Interviewer: What chemical problem does this site pose?

Designer: The target, an AbrB-family looped-hinge helix DNA binding domain from Mesotoga, mixes hydrophobic side chains with many charged ones. An antibody Fv must cover the former without leaving the latter buried and unpaired. Every structure and binding effect here comes from computation, not experiment.

Interviewer: The target sequence is: MSTRLLRPTERGQITIPKEARDKLKITPDSRFKVSVEGDKIIYQLVSPFDMIVKEFQKEAEARGYTKEELENELEKVRKKLFKEIYDESDD

The starting Fv is: VH: EVQLVQSGAEVKKPGASVKVSCKASGYNFTFYYMSWVRQAPGQRLEWMGYINPINGRTKYNEKFTGRVTITRDTSASTAYMELSSLRSEDTAVYYCARDSGPLGYLLGGAFAYWGQGTLVTVSS VL: DIQMTQSPSSLSASVGDRVTITCRASQDISNNLNWYQQKPGKAPKLLLYYASRLESGVPSRFSGSGSGTDYTLTISSLQPEDFATYFCQQSYSRRFTFGGGTKVEIK

Computed backbone of the complex, before any changes:
């Protein structure tokens, strides 16, 4: 990926370059942790696994799952989630 | 708020194809399977297939073998269903429906969210 | 495929009546049974899932029971907005199948 100079809008918006979006599989649902170190702004892509676990917790709370019920469901999911997220062989 | 908005009604001739879109909003599109379900006039609901939006893998009802193709565009949060070699008995309302559980977990396989439906009329 | 048989196919009832609708699966589906309401020209609305769990926002007059192959939807006191068609659906198999429906009409 080549070095680029980006100009933010008046509202501070910067477009993530398409090549970076393709390489990291960034979608509109992707999330980043942002930090500043010296003259650098560091955007770190949040793991899809962490995002799915958060979605599980949200849905389980909405449905009235107990902590124990949720943990049991998450245990089942952990064994399979790698294949679902990273598109490994799942036959 | 979860919303599924489908493309408009279609009128087709026998032998043609139709492609219906379903634009999703209000949730993380890639974390829930999307199903397609149809209903012919006066008939029961009939599940056609689903797609895993993360990897694009599908499972189809064998009744539609070789005629149905479900795809998605993750950047547009949109699923598509294409039905080919249309016959008059394919006249129906076609729905997209989101699975209730993330990747089918948490008692998945219920459909809490539906598109508004797309009428496809196949006539000569 | 798992066959889902509903009965009756239609019924007539008055506001305030208790209504029961049955759904039979061709094999044990271990409570993986969902119920939907559908009004003319509208998409189905999920009422109950896992045989007896009430979907958020659904009135408590709707209840579900059953196990194994036999399941029942009950409306304890029918309201004017409840005149609709009701479908069961199994989710035991990922090849989802629906019942033929029960039309509830005003007497």
């Amino acid at each position: 990926m080549s070095t680029r100079l980006l100009r933010p809008t008046e509202r501070g918006q910067i477009t993530i370059p398409k090549e970076a979006r393709d390489k990291l599989k960034i979608t509109p649902d992707s999330r980043f942790k942002v930090s500043v170190e010296g003259d650098k702004i560091i955007y770190q892509l949040v793991s899809p696994f962490d995002m799915i676990v958060k979605e599980f917790q949200k849905e389980a709370e909405a449905r009235g799952y107990t902590k124990e019920e949720l943990e049991n469901e998450l245990e089942k999911v952990r064994k399979k989630l790698f294949k679902e997220i990273y598109d490994e062989s799942d036959d | 708020e979860v919303q599924l908005v489908q493309s408009g009604a279609e009128v087709k001739k026998p032998g043609a194809s139709v492609k219906v879109s379903c634009k999703a909003s209000g949730y993380n599109f890639t974390f829930y399977y999307m199903s397609w379900v149809r209903q012919a006039p006066g008939q029961r609901l009939e599940w056609m297939g689903y797609i895993n939006p993360i990897n694009g893998r599908t499972k189809y009802n064998e009744k539609f073998t070789g005629r149905v193709t479900i795809t998605r565009d993750t950047s547009a949060s949109t699923a598509y269903m294409e039905l080919s070699s249309l016959r008059s008995e394919d006249t129906a309302v076609y729905y997209c429906a989101r699975d209730s559980g993330p990747l089918g977990y948490l008692l998945g396989g219920a459909f809490a969210y539906w598109g508004q439906g797309t009428l496809v009329t196949v006539s000569s | 495929d798992i066959q889902m048989t509903q009965s009756p196919s239609s019924l007539s009832a008055s506001v305030g009546d208790r209504v029961t609708i049955t759904c039979r699966a061709s094999q044990d589906i271990s409570n993986n049974l969902n119920w939907y309401q559908q009004k003319p020209g509208k998409a189905p609305k999920l009422l109950l899932y896992y045989a007896s769990r009430l979907e958020s926002g659904v009135p408590s007059r709707f209840s579900g029971s059953g196990s194994g192959t036999d399941y029942t939807l009950t409306i304890s006191s029918l309201q004017p907005e409840d005149f609709a068609t009701y479908f069961c659906q199994q989710s035991y198999s990922r090849r989802f199948t629906f019942g033929g429906g029960t039309k509830v009409e005003i007497k």

How are residues labelled?

Designer: Numbering runs sequentially along each chain. Binder residues carry HC or LC, for heavy or light chain; unprefixed ones are the target's. Each mutant is compared with the parent, the best design so far.

Interviewer: What does HC Y32->G do in CDR-H1?

Designer: The mutant is predicted to bind more weakly. It loses an aromatic ring, but neither it nor the parent docks convincingly, so the comparison is uncertain.

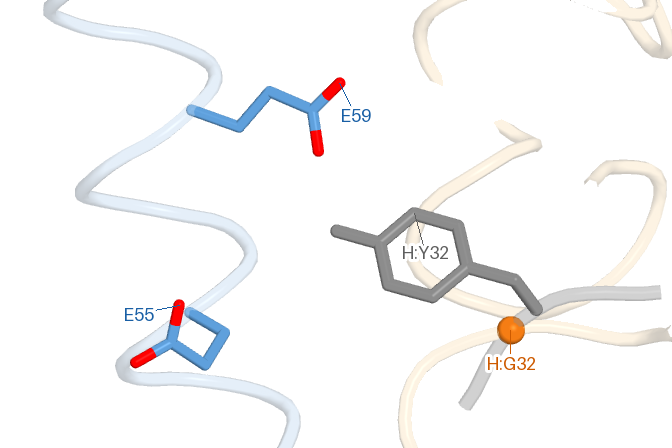
HC Y32->G near target E55 and E59, with the old side chain gray, the new one orange and target residues blue. These views use one predicted model apiece and draw its polar contacts as dashes; the text goes by what most predictions agree on, which may be fewer bonds.

Interviewer: And HC P102->N, in CDR-H3?

Designer: Predicted binding is weaker. Asparagine is more flexible and polar than proline, but without a reliable pose, contacts cannot explain the drop.

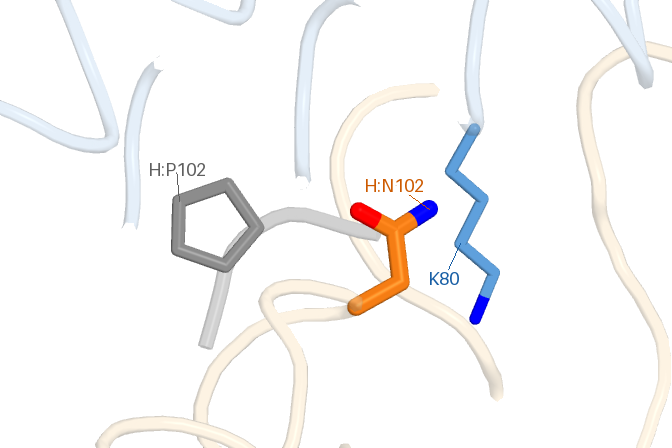
HC P102->N near target K80, with the old binder laid onto the new pose.

Interviewer: What about HC N28->S, in CDR-H1?

Designer: Predicted binding is essentially unchanged. The polar side chain gets shorter, and the Fv's placement stays uncertain.

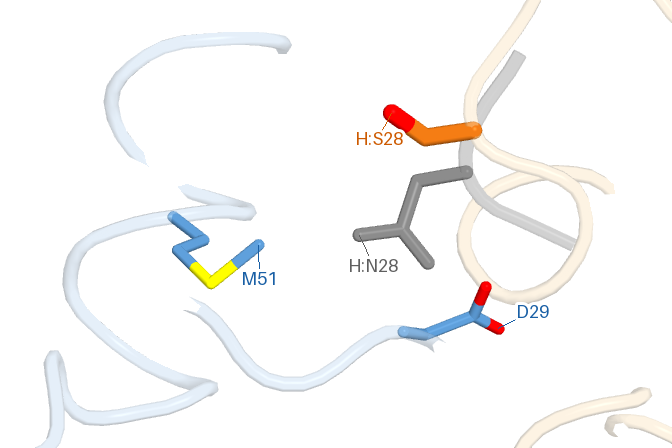
HC N28->S near target D29 and M51.

Interviewer: Suppose HC F31->W, N55->Y, G101->E and L103->Y come together?

Designer: That mutant is predicted to bind more weakly. It adds bulk across all three HC loops, plus a negative charge, but no dependable pose shows which change matters.

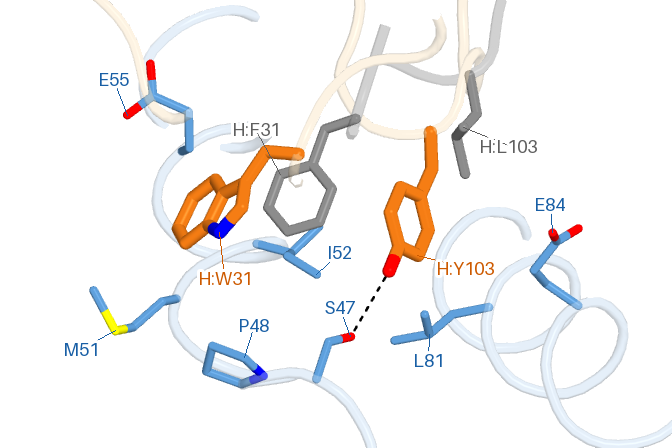
HC F31->W and L103->Y near target P48, M51, I52 and L81.

Interviewer: How about HC Y27->R, Y32->N and I54->L with LC Y49->R?

Designer: The prediction is again weaker binding. Three tyrosines give way to charged or polar residues, though with docking unresolved I cannot trace the loss to any contact.

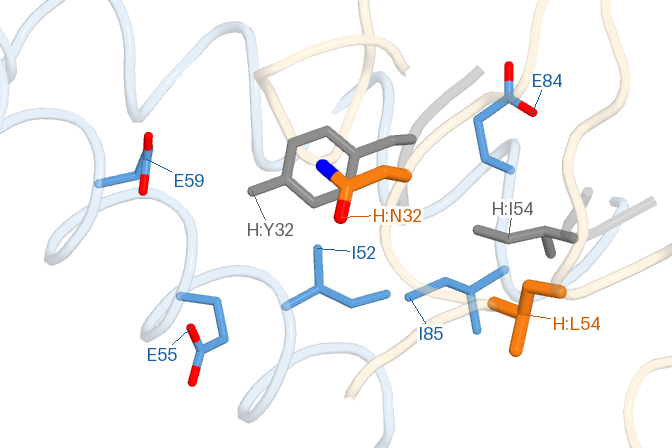
HC Y32->N and I54->L near target E55, E59 and I85.

Interviewer: And HC N52->D, P102->N, L103->F and Y105->L?

Designer: These too are predicted to weaken binding, with no trustworthy pose to say why. The starting Fv remains the parent.

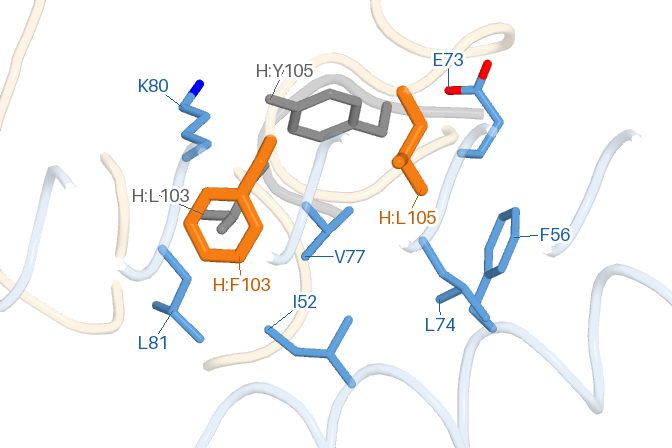
HC Y105->L and L103->F near target I52, F56 and V77.

Interviewer: What happens with HC N28->S, F31->W, I54->F and N55->V?

Designer: This mutant is predicted to bind much more tightly and becomes the parent. A defined pose emerges. HC W31 lies against P48, M51, I52 and E55, HC F54 meets P48 and I85, and HC S28 hydrogen-bonds to E55. HC V55 only grazes K25, E84, I85 and D87.

Large rings plausibly suit this hydrophobic patch, but the credit is shared: the serine alone made no difference, and the tryptophan also appeared in a mutant predicted to bind more weakly.

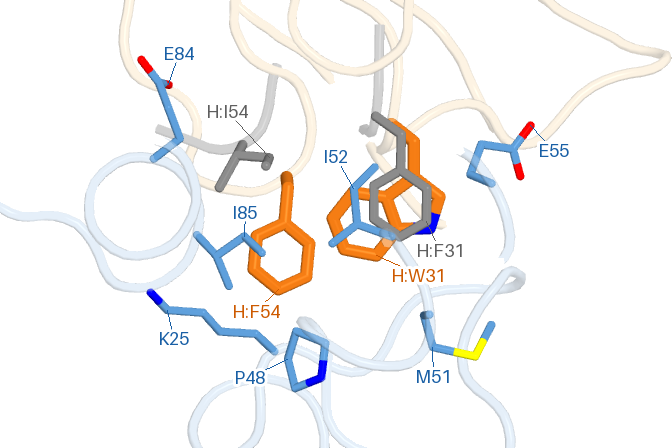
HC F31->W and I54->F near target P48, M51, I52 and I85.

Interviewer: From there, what of HC T30->V, V55->Y, R57->G and L103->Q?

Designer: Predicted binding is far weaker, and the pose becomes unreliable. In the parent, HC T30 hydrogen-bonds to D29, HC R57 forms salt bridges with E84 and D87, and HC L103 rests on I52. The mutations remove a hydroxyl and a charge, make a hydrophobic contact polar, and enlarge the peripheral HC V55. Any could contribute.

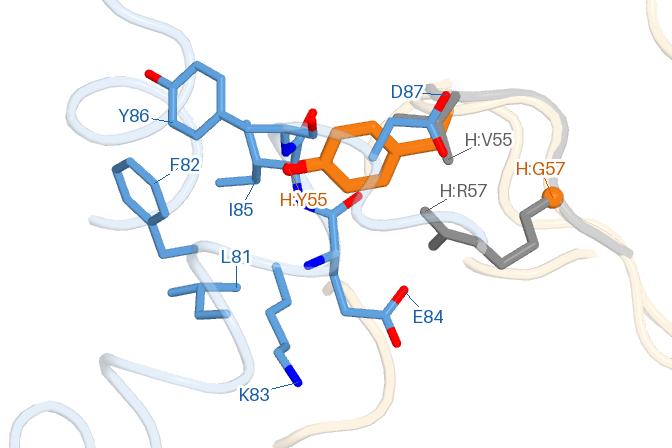
HC V55->Y and R57->G near target E84, I85 and D87, with the mutant laid onto the parent's pose.

Interviewer: And HC S100->Y, in CDR-H3?

Designer: It is predicted to bind more weakly. The backbone hydrogen bond to R63 gives way to ring packing against that residue. HC S28 gains contact with D29, and HC Y105 with K80, but these apparently do not compensate.

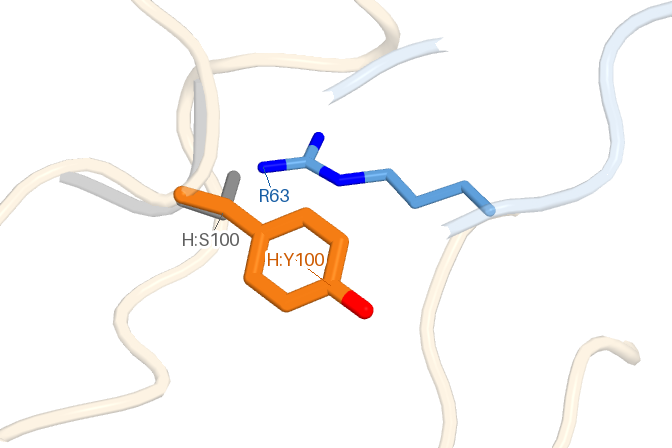
HC S100->Y beside target R63.

Interviewer: What does HC S28->T do?

Designer: The mutant is predicted to bind much more weakly and has no settled pose. Serine hydrogen-bonded to E55. Threonine keeps a hydroxyl, so I suspect its extra methyl crowds the site or disturbs the loop.

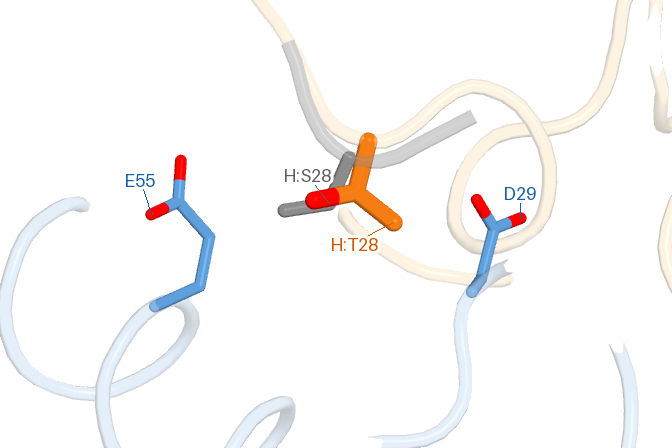
HC S28->T near target D29 and E55.

Interviewer: And HC T30->N, nearby?

Designer: Weaker binding is predicted. Asparagine still hydrogen-bonds to D29, but the backbone bond to D29 disappears, as does the packing of both this position and framework HC T74 against T27. Threonine seems to supply shape as well as polarity.

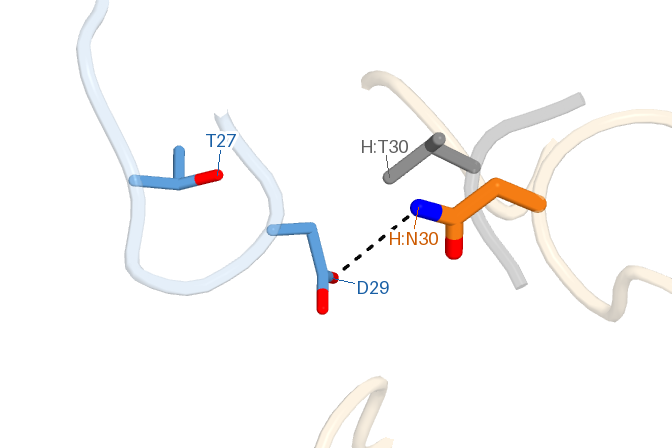
HC T30->N beside target T27 and D29.

Interviewer: What about reverting, with HC S28->N?

Designer: Predicted binding weakens sharply, and the pose that held serine against E55 is no longer dependable. So a swap that was neutral in the starting Fv matters here. With threonine also disfavored, the position probably needs something very small.

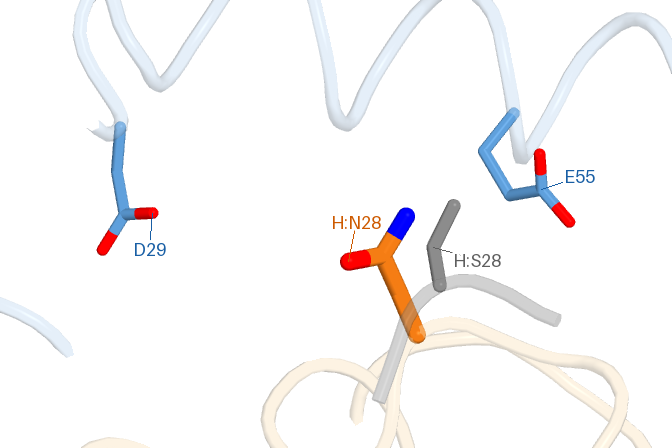
HC S28->N near target D29 and E55.

Interviewer: How does HC G101->F fare, in CDR-H3?

Designer: It is predicted to bind more tightly and becomes the parent. Glycine only brushed R63, whereas phenylalanine nestles against F56, E59, A60, R63 and Y65, probably filling vacant space lined by rings and side-chain carbons.

HC S28 now touches D29, and HC T30 adds packing on D29 and a hydrogen bond to T27. In exchange, HC P102 leaves E59, HC Y105 leaves L81, and HC L106 loses its backbone bond to R63.

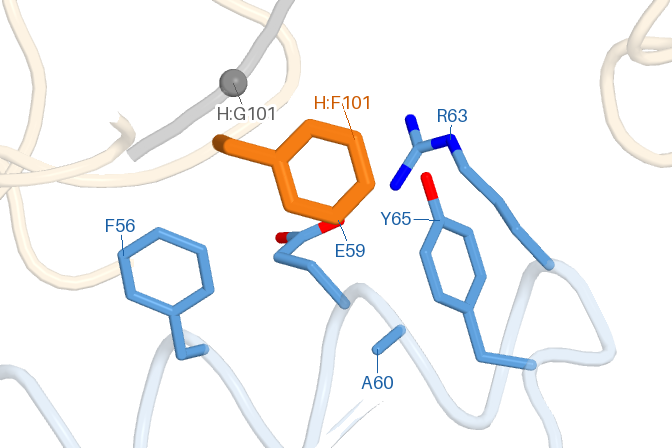
HC G101->F among target F56, E59, A60, R63 and Y65.

Interviewer: What of HC S28->R, Y50->R, V55->D and P102->L?

Designer: Together they are predicted to bind far more weakly, with no credible pose. Arginine replaces the small serine beside D29, and leucine replaces the proline fitted against I52, E55 and F56. HC V55 only skimmed K25 and I85, and HC Y50 had no consistent contact. Crowding at HC position 28 would fit earlier mutants, but nothing isolates it.

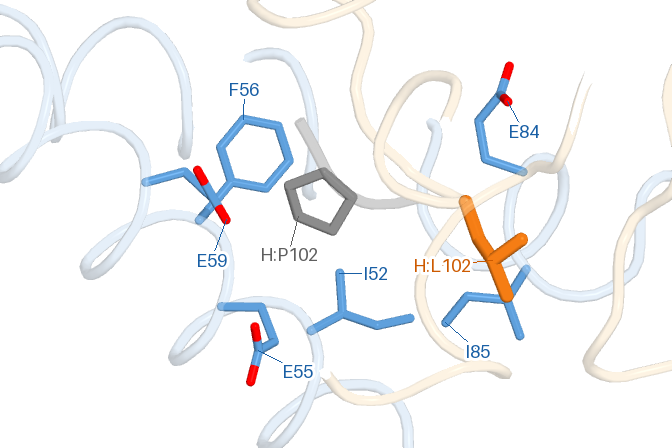
HC P102->L near target I52, E55 and F56, with the mutant laid onto the parent's pose.

Interviewer: And HC P53->S, in CDR-H2?

Designer: Tighter binding is predicted, making this the parent. Neither residue holds a contact with the target, so contacts do not explain the gain. Removing proline might let the loop seat neighboring HC N52 and F54 better.

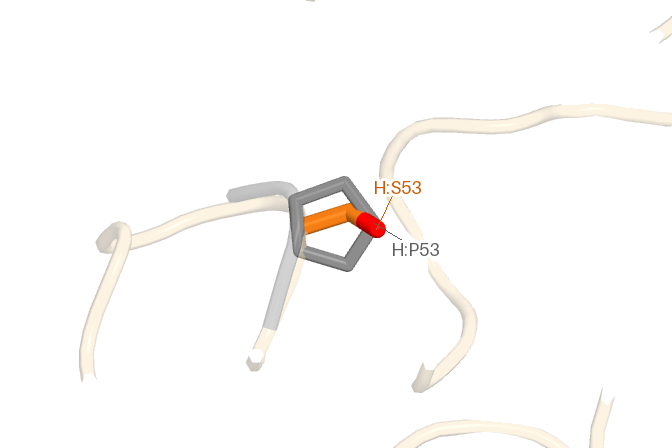
HC P53->S, with no target residue close enough to be drawn.

Interviewer: Suppose HC Y33->S, F101->N and L103->V are combined with LC R53->G?

Designer: The mutant is predicted to bind much more weakly, and its docking turns uncertain. Every side chain shrinks. In the parent, HC Y33 hydrogen-bonds to E84, HC F101 sits between F56 and Y65, HC L103 touches I52, and LC R53 lies on Y65 while pairing with E69. The losses cannot be separated.

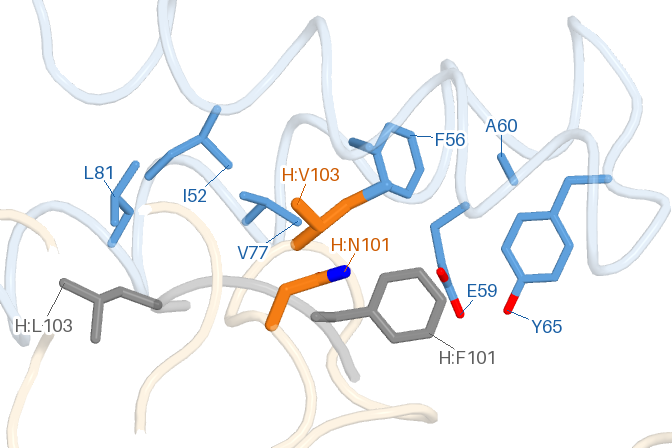
HC F101->N and L103->V near target I52, F56 and Y65.

Interviewer: What does LC F96->Y do, in CDR-L3?

Designer: Predicted binding is far weaker, with no reliable pose. The phenylalanine had no lasting target contact, so the cause is unclear. This position commonly lies between HC and LC, where an added hydroxyl could disturb their packing.

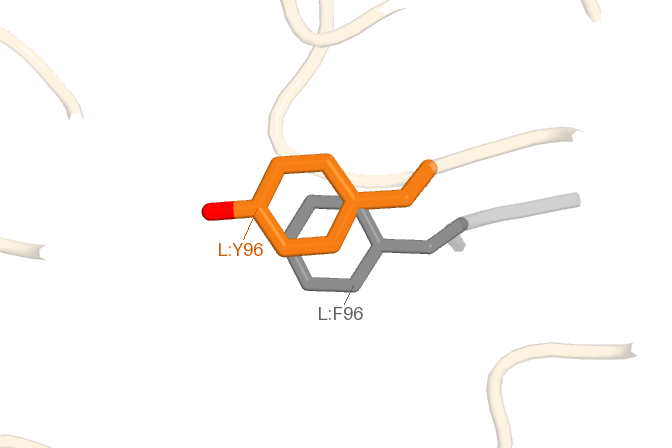
LC F96->Y, with no target residue close enough to be drawn.

Interviewer: Which design is best overall?

Designer: The one carrying HC N28->S, F31->W, P53->S, I54->F, N55->V and G101->F. It is predicted to bind much more tightly than the start, with moderate confidence in the interface.

Its sequence is: VH: EVQLVQSGAEVKKPGASVKVSCKASGYSFTWYYMSWVRQAPGQRLEWMGYINSFVGRTKYNEKFTGRVTITRDTSASTAYMELSSLRSEDTAVYYCARDSFPLGYLLGGAFAYWGQGTLVTVSS VL: DIQMTQSPSSLSASVGDRVTITCRASQDISNNLNWYQQKPGKAPKLLLYYASRLESGVPSRFSGSGSGTDYTLTISSLQPEDFATYFCQQSYSRRFTFGGGTKVEIK

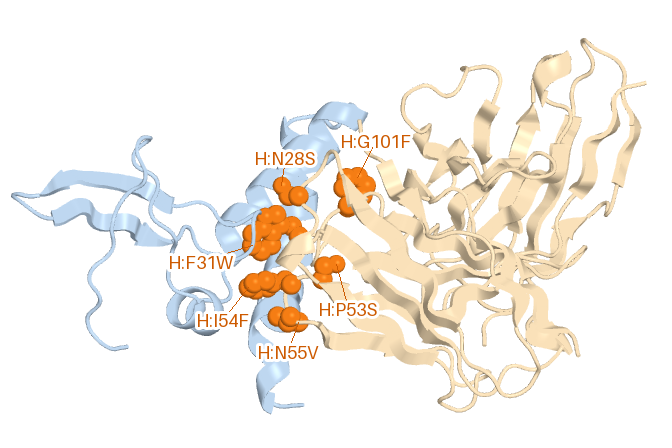
The final complex, with the target pale blue, the binder pale orange and side chains that differ from the start as orange spheres.

Interviewer: So what does this target want from a binder?

Designer: The predictions favor aromatic rings on its hydrophobic patches: HC W31 and F54 around P48, M51, I52 and I85, and HC F101 against F56, A60 and Y65. HC P102, L103 and Y105 extend that cover.

Around this core, they favor small hydroxyl-bearing residues: HC S28 and T30 at the T27 and D29 loop, HC S100 by R63, and HC S53 away from the target. The modelled charge partners, none tested alone, are HC R57 and LC R94 for E84, HC R98 for E59, LC R53 for E69, and LC E55 for R63.

They disfavor enlarging HC S28 or S100, swapping HC T30 for asparagine, adding a hydroxyl to LC F96, and stripping several contacting side chains at once.